Target, the Thoeris anti-defense 2-like domain-containing protein from Caudoviricetes: METTEVRTLSFSEVLNGLKAGRKYQRRGWAGKGLYVQLHGSLPAVSLEGETKYIDKFFVIVNGERVNTWVPSVSDLLAEDWIEVL

Starting antibody Fv: VH: EVQLVQSGAEVKKPGASVKVSCKASGYTFTISDLHWVRQAPGQGLEWIGGIRPSDGYPKYRQKFQGRVTMTADTSTSTVYMELSSLRSEDTAVYYCARYLVIRYGSRVVAMLDVWGQGTLVTVSS VL: DVQVTQSPSSLSASVGDRVTITCRSSQSLQFRNGYDGLSWYLHKPGKAPQLLIYEDKIRASGVPDRFSGSGSGTDFTLTISSLQPEDFATYYCMQDYDESLTFGQGTKVEIK

Predicted structure:
Amino acid sequence: METTEVRTLSFSEVLNGLKAGRKYQRRGWAGKGLYVQLHGSLPAVSLEGETKYIDKFFVIVNGERVNTWVPSVSDLLAEDWIEVL
Amino acid sequence: EVQLVQSGAEVKKPGASVKVSCKASGYTFTISDLHWVRQAPGQGLEWIGGIRPSDGYPKYRQKFQGRVTMTADTSTSTVYMELSSLRSEDTAVYYCARYLVIRYGSRVVAMLDVWGQGTLVTVSS
Amino acid sequence: DVQVTQSPSSLSASVGDRVTITCRSSQSLQFRNGYDGLSWYLHKPGKAPQLLIYEDKIRASGVPDRFSGSGSGTDFTLTISSLQPEDFATYYCMQDYDESLTFGQGTKVEIK
Repeated sequence: METTEVRTLSFSEVLNGLKAGRKYQRRGWAGKGLYVQLHGSLPAVSLEGETKYIDKFFVIVNGERVNTWVPSVSDLLAEDWIEVL
Repeated sequence: EVQLVQSGAEVKKPGASVKVSCKASGYTFTISDLHWVRQAPGQGLEWIGGIRPSDGYPKYRQKFQGRVTMTADTSTSTVYMELSSLRSEDTAVYYCARYLVIRYGSRVVAMLDVWGQGTLVTVSS
Repeated sequence: DVQVTQSPSSLSASVGDRVTITCRSSQSLQFRNGYDGLSWYLHKPGKAPQLLIYEDKIRASGVPDRFSGSGSGTDFTLTISSLQPEDFATYYCMQDYDESLTFGQGTKVEIK
């Protein structure tokens, strides 16, 4: 049986890692392809003939689907965060 | 071999404080939280709190908030639990235990896998 | 806070008996991934507690296969399929769902 010890993190540690482009999940999300990330640079878009630039925001990835992510109070207070490899 | 070795038995008067140590060996000290659990005579197991050695952040059961302090010393791989304003009902065996978190296949699982030998604290007038 | 309650508080049994111990939680312990934050421990007088089962159903290393966990959500069961002399002890469930740890009050298994 293959096992690897992991360190759990507070959200303050996660925030620093998110800024560095790393991916994170709560312990209870493991095995579902569910994690959060700060998106990388998205290409500018044209809206009504004007170029608009896309600022950074957090995303939540769920398998093939990606949505905006706003951390809940529970997420901010959690100490069960784990880096996704 | 992973081991947690605790300090010896203590006898205290009501109102005093006690500080129990738990020395860890056989693993990377900062990777796992350590928790304290006690058992008073004739009673079940009661969680007191835990500490993350990597950042020194403790968390306490609300019942003990204000009376308990947990610290970690990474240079000696030792965690301390200090309980103040002792009462007779604080007489118990105090255990430290490792909260192991592992990746097991696609899962992440956690358990109290290794326990110290226990420290009897007796509070008597 | 999440609370867990065991039943029965004590029981008497003979070697070879099938023993079941239940643990009921005040709220669901099921994580988003479908697994449960519940573990089982054995405690004998004069010894440290010993892990039996974690994540509800996974036996710890060296634990005999006569021990099994079942259930999900709020209702969990520890089963000893054929009680052995070394199994007379007090058993505790513990939840770790909400980042606090809460033990049941314990179930003492005594020889009949």

The site had two main parts, with residues numbered sequentially along each chain rather than by an antibody scheme. The target's N-terminal stretch, M1 to T8, lay against CDR-H3 and paired with it through backbone hydrogen bonds. The target loop from R27 to K32 met CDR-L1, and target R27 formed salt bridges with light-chain E55 and D96. An acidic patch of target E13, E79 and D80 also faced CDR-H2 and CDR-L3.

All structures and effects on binding here are a model's predictions, plausible perhaps, but never measured. Each candidate was made from the best design so far, called the parent, and compared with it.

The first candidate carried light-chain R32D in CDR-L1. The arginine had rested against target W29 and L34 and shared a backbone hydrogen bond with G28. The substitution was predicted to be tolerated, and the starting design remained the parent. The aspartate gave up those contacts for a hydrogen bond from its backbone to target K32, which may have offset the loss.

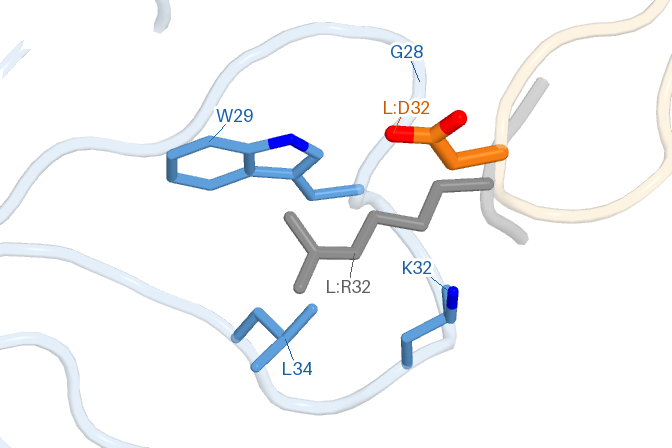
Light-chain R32D, with the old side chain in gray, the new one in orange, and target G28, W29, K32 and L34 in blue. These views use one predicted model apiece and draw its polar contacts as dashes; the description keeps to bonds found in a majority of the models.

Light-chain E99P replaced a CDR-L3 glutamate that lay against target A78, E79 and D80, bonding to the backbone of the acidic pair despite sharing their charge. It came out level in the prediction and was not kept. Proline made no lasting contact, while heavy-chain K59 gained a salt bridge to target E79. Relief of repulsion may have balanced the lost bonds.

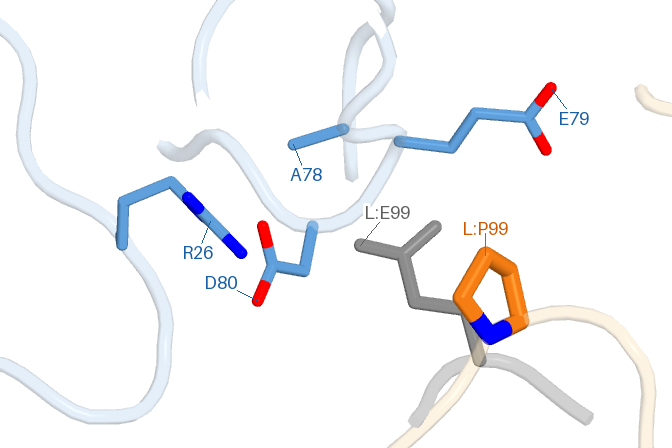
Light-chain E99P beside target R26, A78, E79 and D80.

Heavy-chain I31L/D55T was combined with light-chain N33L. The isoleucine had touched target E5, V6 and R7, the aspartate had sat near target E13, and the asparagine had hydrogen-bonded to the target backbone at G28 and A30. The set was expected to reduce affinity. Heavy-chain L31 kept only target R7, and light-chain L33 merely leaned on target W29. Leucine cannot reproduce an amide's hydrogen bonds, and a new bond from heavy-chain T55 to target E79 apparently did not compensate, though no single substitution could be blamed.

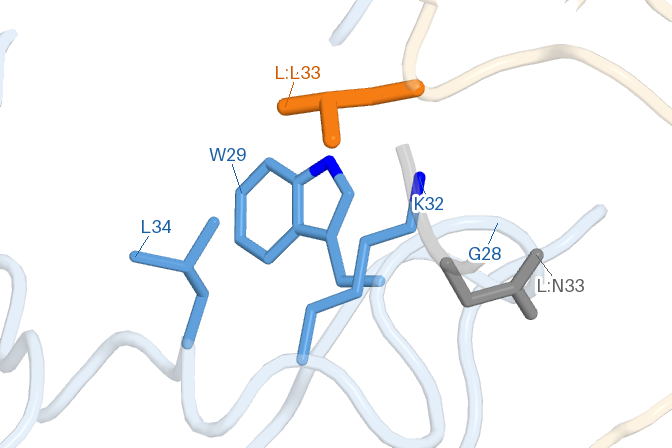
Light-chain N33L near target G28, W29, K32 and L34, with the old binder laid onto the new pose.

In CDR-H3, heavy-chain V108W enlarged a valine nestled among target R27, A30 and I82. This candidate fell behind in the prediction. The tryptophan reached target T8 and D80 but left A30, and CDR-L1 lost contact with target W29 and a hydrogen bond to G28. The large ring probably disturbed the seating of the target loop against the light chain.

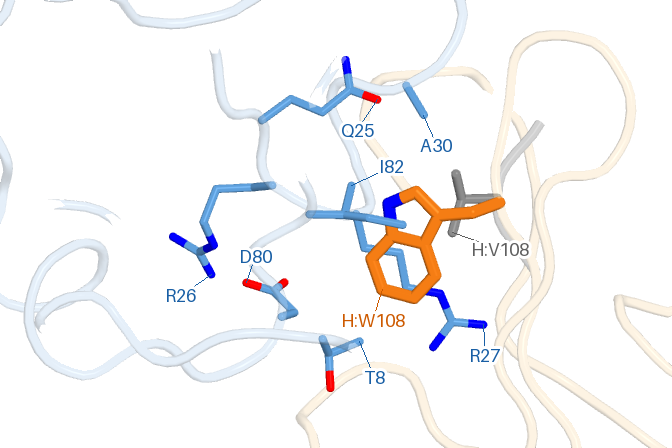
Heavy-chain V108W among target T8, R27, A30, D80 and I82.

Heavy-chain Y99E changed a CDR-H3 tyrosine that had hydrogen-bonded to target R27. Predicted affinity hardly moved, and the parent stayed. The glutamate found no stable partner, even in that arginine, and the salt bridge from heavy-chain R98 to target E5 disappeared. Neither lost interaction seemed indispensable here.

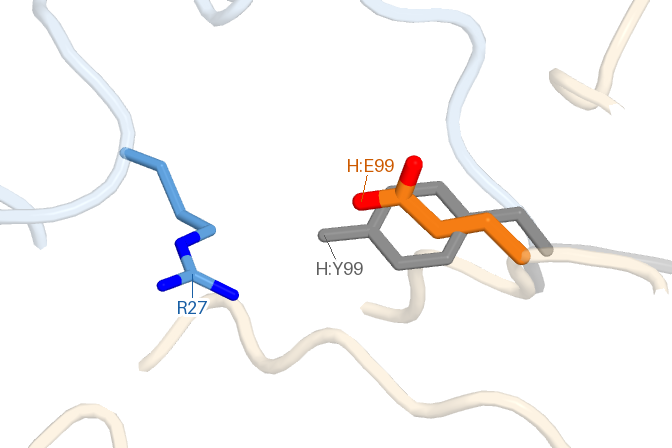
Heavy-chain Y99E with target R27.

Heavy-chain R52K altered a CDR-H2 arginine that had formed salt bridges with target E13 and E79. It was predicted to be advantageous and became the parent. The lysine hydrogen-bonded to target T8 and the backbone of E79, and heavy-chain T30 gained bonds to target R7. The slimmer side chain may have let the heavy chain settle better against the N-terminal stretch while keeping a positive charge by the acidic patch.

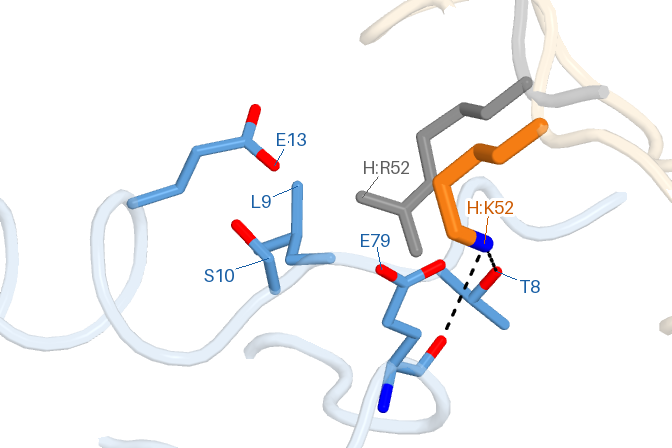
Heavy-chain R52K with target T8, L9, S10, E13 and E79.

The next candidate joined heavy-chain D55S/Y104L to light-chain F31Y. The aspartate had only grazed target S10, whereas the tyrosine had covered target M1 and T3, and the phenylalanine target R27 and G28. Together they were predicted to be damaging. Heavy-chain S55 bonded to target E79, but heavy-chain L104 lost target T3 and light-chain Y31 had no persistent contact. Heavy-chain I31 and R98 also let go of target E5. Loosening at both parts of the site was the likely cause, with each substitution's share unknown.

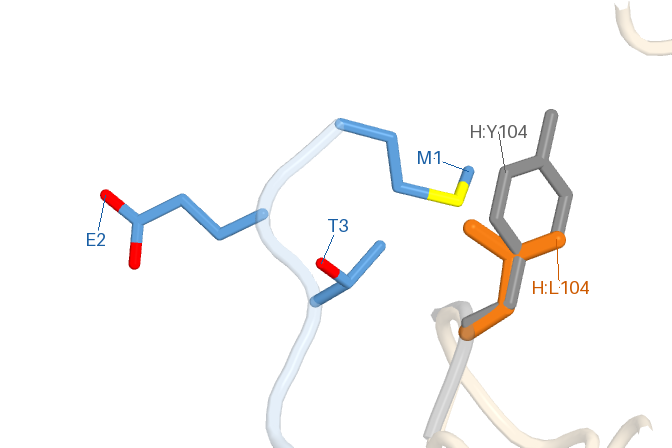
Heavy-chain Y104L beside target M1, E2 and T3.

Light-chain G37A added a methyl group at a CDR-L1 position that had no regular contact with the target. The prediction was essentially unchanged, so glycine was retained. The alanine just brushed target R27, and heavy-chain Y99 regained its hydrogen bond to that residue, apparently too little to matter.

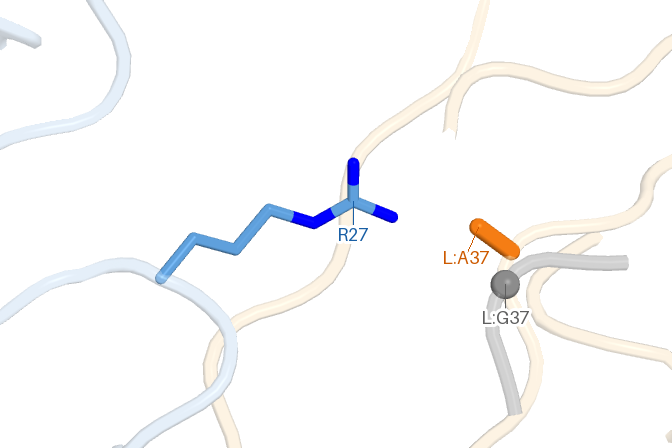
Light-chain G37A near target R27.

Heavy-chain T30E/I31E was tried with light-chain N33Y. In the parent, the threonine bonded to target R7, the isoleucine lay across target E5 to R7, and the asparagine held the target backbone at G28 and A30. The candidate came out far behind in the prediction. It could not be placed reliably on the target, so its contacts were unknown. New acids near target E5 and a bulky ring against the G28 loop were both plausible causes.

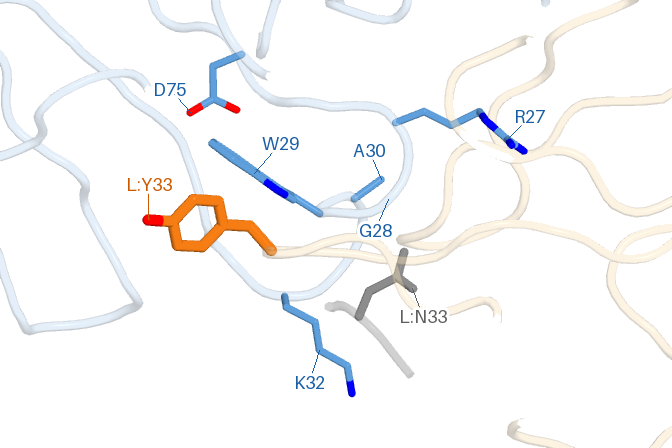
Light-chain N33Y laid onto the parent's pose, with target R27 to A30, K32 and D75.

Light-chain D96W replaced the CDR-L3 aspartate that held target R27 through a salt bridge and a backbone hydrogen bond. This single substitution was expected to reduce affinity sharply, and no trustworthy binding arrangement emerged. Target R27 probably needed its countercharge, had no room for a tryptophan beside it, or both.

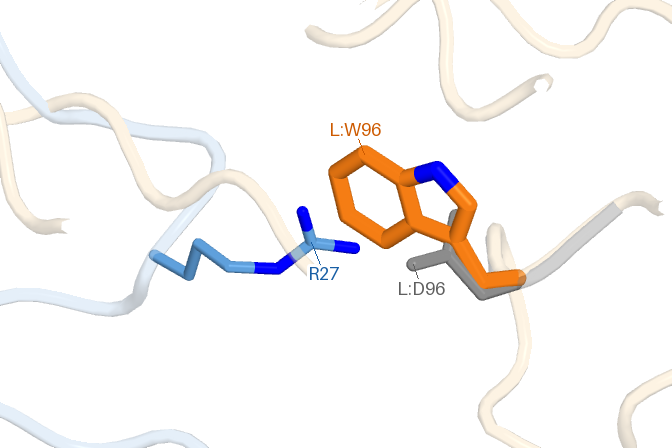
Light-chain D96W laid onto the parent's pose, with target R27.

Heavy-chain S54Y/I102L/Y104T changed residues along the target's N-terminal stretch. The serine had skimmed target R7, the isoleucine had lain on target T3, T4 and E5, and the tyrosine on target M1 and T3. The combination was expected to enhance affinity and was carried forward. Heavy-chain Y54 now pressed against target R7 and E13, the leucine kept target T3 and E5, and the threonine hydrogen-bonded to target T3 while still touching M1. The added aromatic surface and the new bond could each have helped, but neither was tested alone.

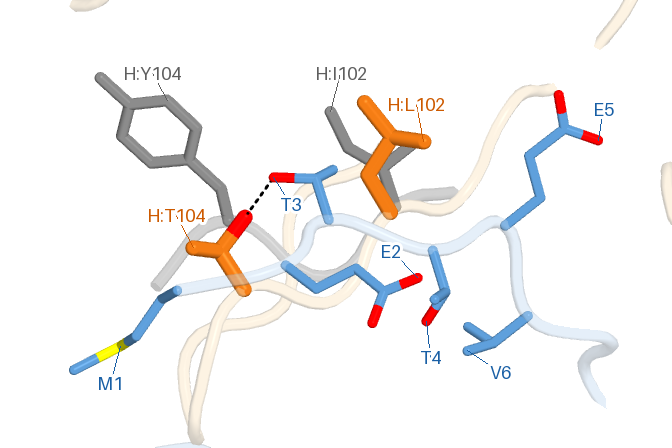
Heavy-chain I102L/Y104T along target M1 to V6.

Heavy-chain Y27F removed the hydroxyl from a CDR-H1 tyrosine at the fringe of target E5. It was predicted to be neutral and was not adopted. The phenylalanine made the same glancing contact, suggesting that the hydroxyl contributed little.

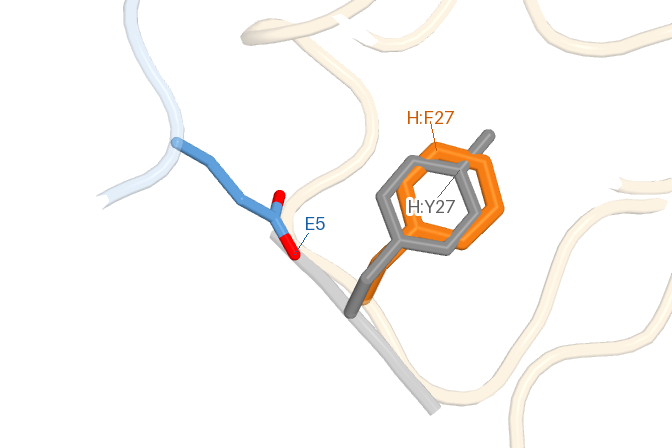
Heavy-chain Y27F near target E5.

Heavy-chain V101L/R103E/G105T lay wholly in CDR-H3. The valine and arginine had paired with the target backbone at V6 and T4, the arginine had also bonded to the backbone of target E83, and the glycine had lightly met target M1 and E2. The prediction put this candidate behind its parent. Backbone pairing survived, but the glutamate touched target K32 and made no bond to E83, while the new threonine only grazed target G31. Heavy-chain T104 also lost its bond to target T3. Losing the arginine's hydrogen-bond donors or the glycine's flexibility could each have been responsible.

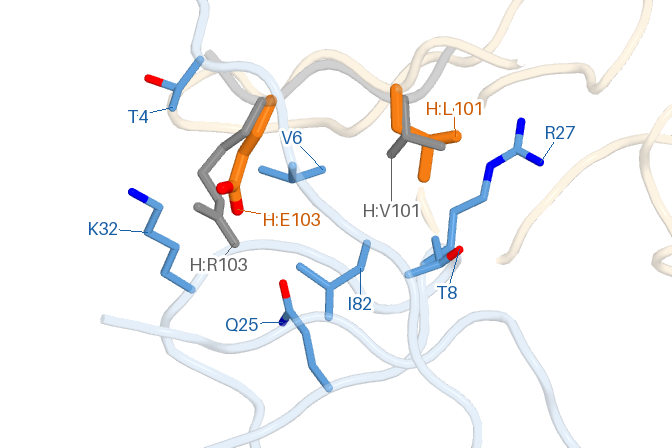
Heavy-chain V101L/R103E with target T4, V6, T8, Q25, R27, K32 and I82.

Another candidate paired heavy-chain I31L/T104R with light-chain R32S. The isoleucine had contacted target E5 and V6, the threonine target M1 and T3, and the light-chain arginine target W29 and L34. These substitutions were predicted to be damaging. The leucine scarcely reached the target, heavy-chain R104 kept target M1 without the bond to T3, and the serine's backbone bonded to target K32. Because light-chain R32D had made a similar exchange without penalty, the heavy-chain changes were the likelier cause.

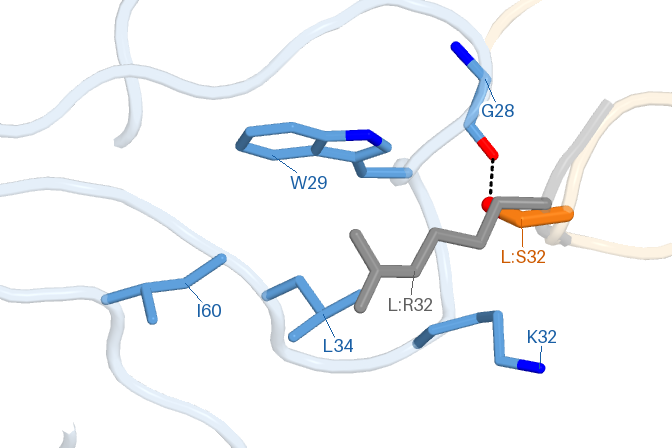
Light-chain R32S with target G28, W29, K32, L34 and I60.

Heavy-chain Y57E replaced a CDR-H2 tyrosine in marginal contact with target E79. It came out ahead in the prediction and became the parent. The glutamate had no consistent contact with the target, so the contacts did not explain the gain.

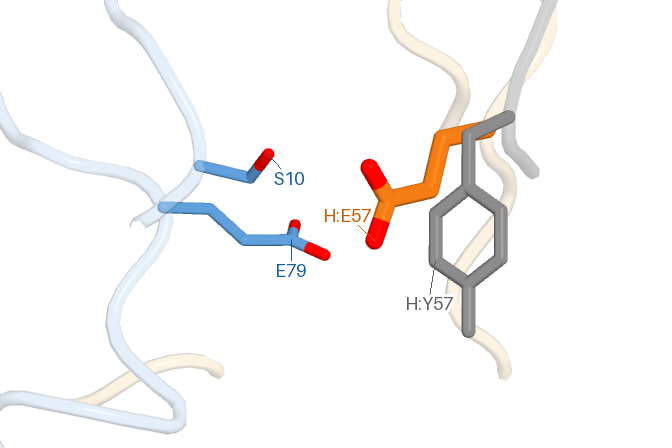
Heavy-chain Y57E near target S10 and E79.

Heavy-chain G105D put an acid in place of the CDR-H3 glycine that brushed target M1 and E2. Affinity was expected to fall. The aspartate engaged nothing steadily, heavy-chain T104 touched target T3 without bonding to it, and heavy-chain A110 lost target R27. As with the earlier threonine here, a side chain may have distorted a turn that suited glycine.

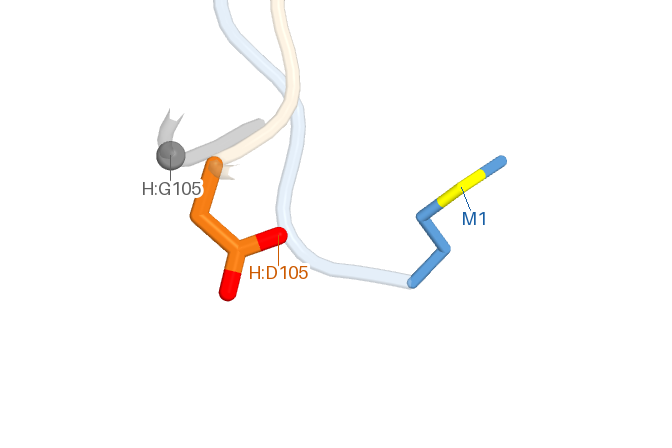
Heavy-chain G105D near target M1.

Heavy-chain S106D was combined with light-chain R32E/D36S. The serine had shared a backbone hydrogen bond with target G31, the arginine had contacted target G28, W29 and L34, and the aspartate had no settled target partner. The set was predicted to be tolerated, leaving the parent in place. Heavy-chain D106 kept the backbone bond, which needs no particular side chain. Light-chain E32 retained only target W29 and light-chain S36 stayed unengaged, again suggesting that the arginine was dispensable.

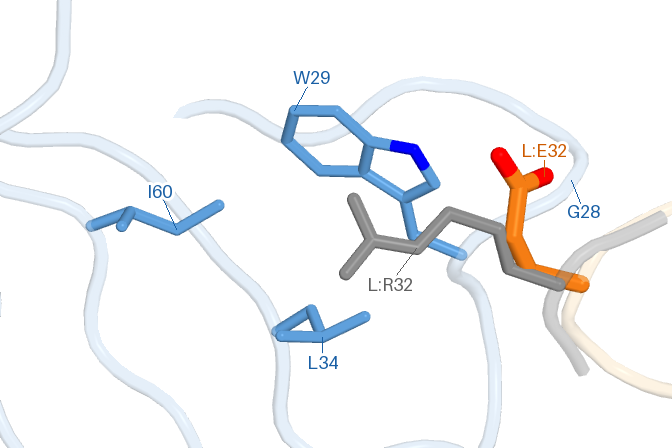
Light-chain R32E with target G28, W29, L34 and I60.

Heavy-chain I31F/Y54W/R98K changed the isoleucine lying over target E5 to R7, the tyrosine against target R7, and the arginine salt-bridged to target E5. It was predicted to be severely damaging. The phenylalanine kept the same partners and the tryptophan extended to target T8 and L9, but the lysine hardly reached E5. Heavy-chain R103 lost target V6 and E83, and heavy-chain S106 lost its bond to target G31. The larger rings may have displaced CDR-H3, since losing the E5 salt bridge had been tolerated once before, but the substitutions were not separated.

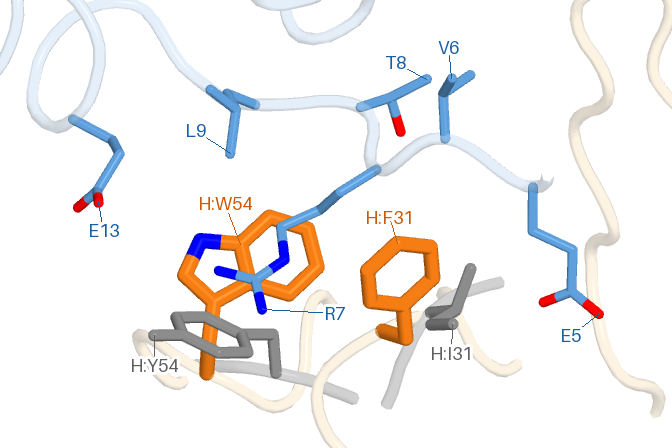
Heavy-chain I31F/Y54W with target E5 to L9 and E13.

The best design overall carried heavy-chain R52K/S54Y/Y57E/I102L/Y104T and an unchanged light chain. It came out far ahead of the start in the prediction, with a confidently modelled interface.

Final antibody Fv: VH: EVQLVQSGAEVKKPGASVKVSCKASGYTFTISDLHWVRQAPGQGLEWIGGIKPYDGEPKYRQKFQGRVTMTADTSTSTVYMELSSLRSEDTAVYYCARYLVLRTGSRVVAMLDVWGQGTLVTVSS VL: DVQVTQSPSSLSASVGDRVTITCRSSQSLQFRNGYDGLSWYLHKPGKAPQLLIYEDKIRASGVPDRFSGSGSGTDFTLTISSLQPEDFATYYCMQDYDESLTFGQGTKVEIK

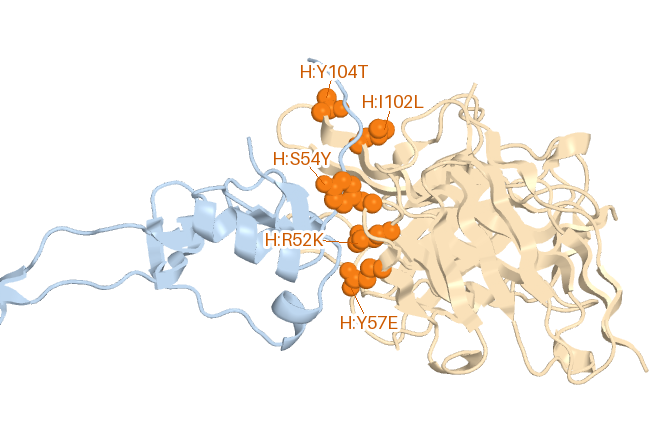
The whole final complex, with the target in pale blue, the binder in pale orange, and side chains that differ from the start as orange spheres.

Against this target, the predictions favored a binder that held both the N-terminal stretch and the R27 loop. Along the stretch, heavy-chain V101 and R103 supplied backbone pairing, with the arginine also reaching target E83. Lysine was preferred to arginine at heavy-chain 52. Heavy-chain Y54, L102 and T104 were favored as a group, offering a ring for target R7, an aliphatic surface for T3 and E5, and a small hydroxyl side chain for T3. Glutamate was favored over tyrosine at heavy-chain 57 for no evident reason.

At the loop, the favored arrangement placed acidic light-chain D96 and E55 at target R27, light-chain F31 against R27 and G28, and the amide of light-chain N33 on the target backbone. Of these, only light-chain D96 was tested alone. Light-chain 32 and 99 and heavy-chain 99 accepted quite different side chains despite their contacts.

The predictions argued against tryptophan at light-chain 96 or heavy-chain 108, and against replacing heavy-chain G105. Every candidate that changed heavy-chain I31 or light-chain N33 also fell behind, though always alongside other substitutions, so a β-branched hydrophobic residue at the former and a small hydrogen-bonding one at the latter remained the safer choices.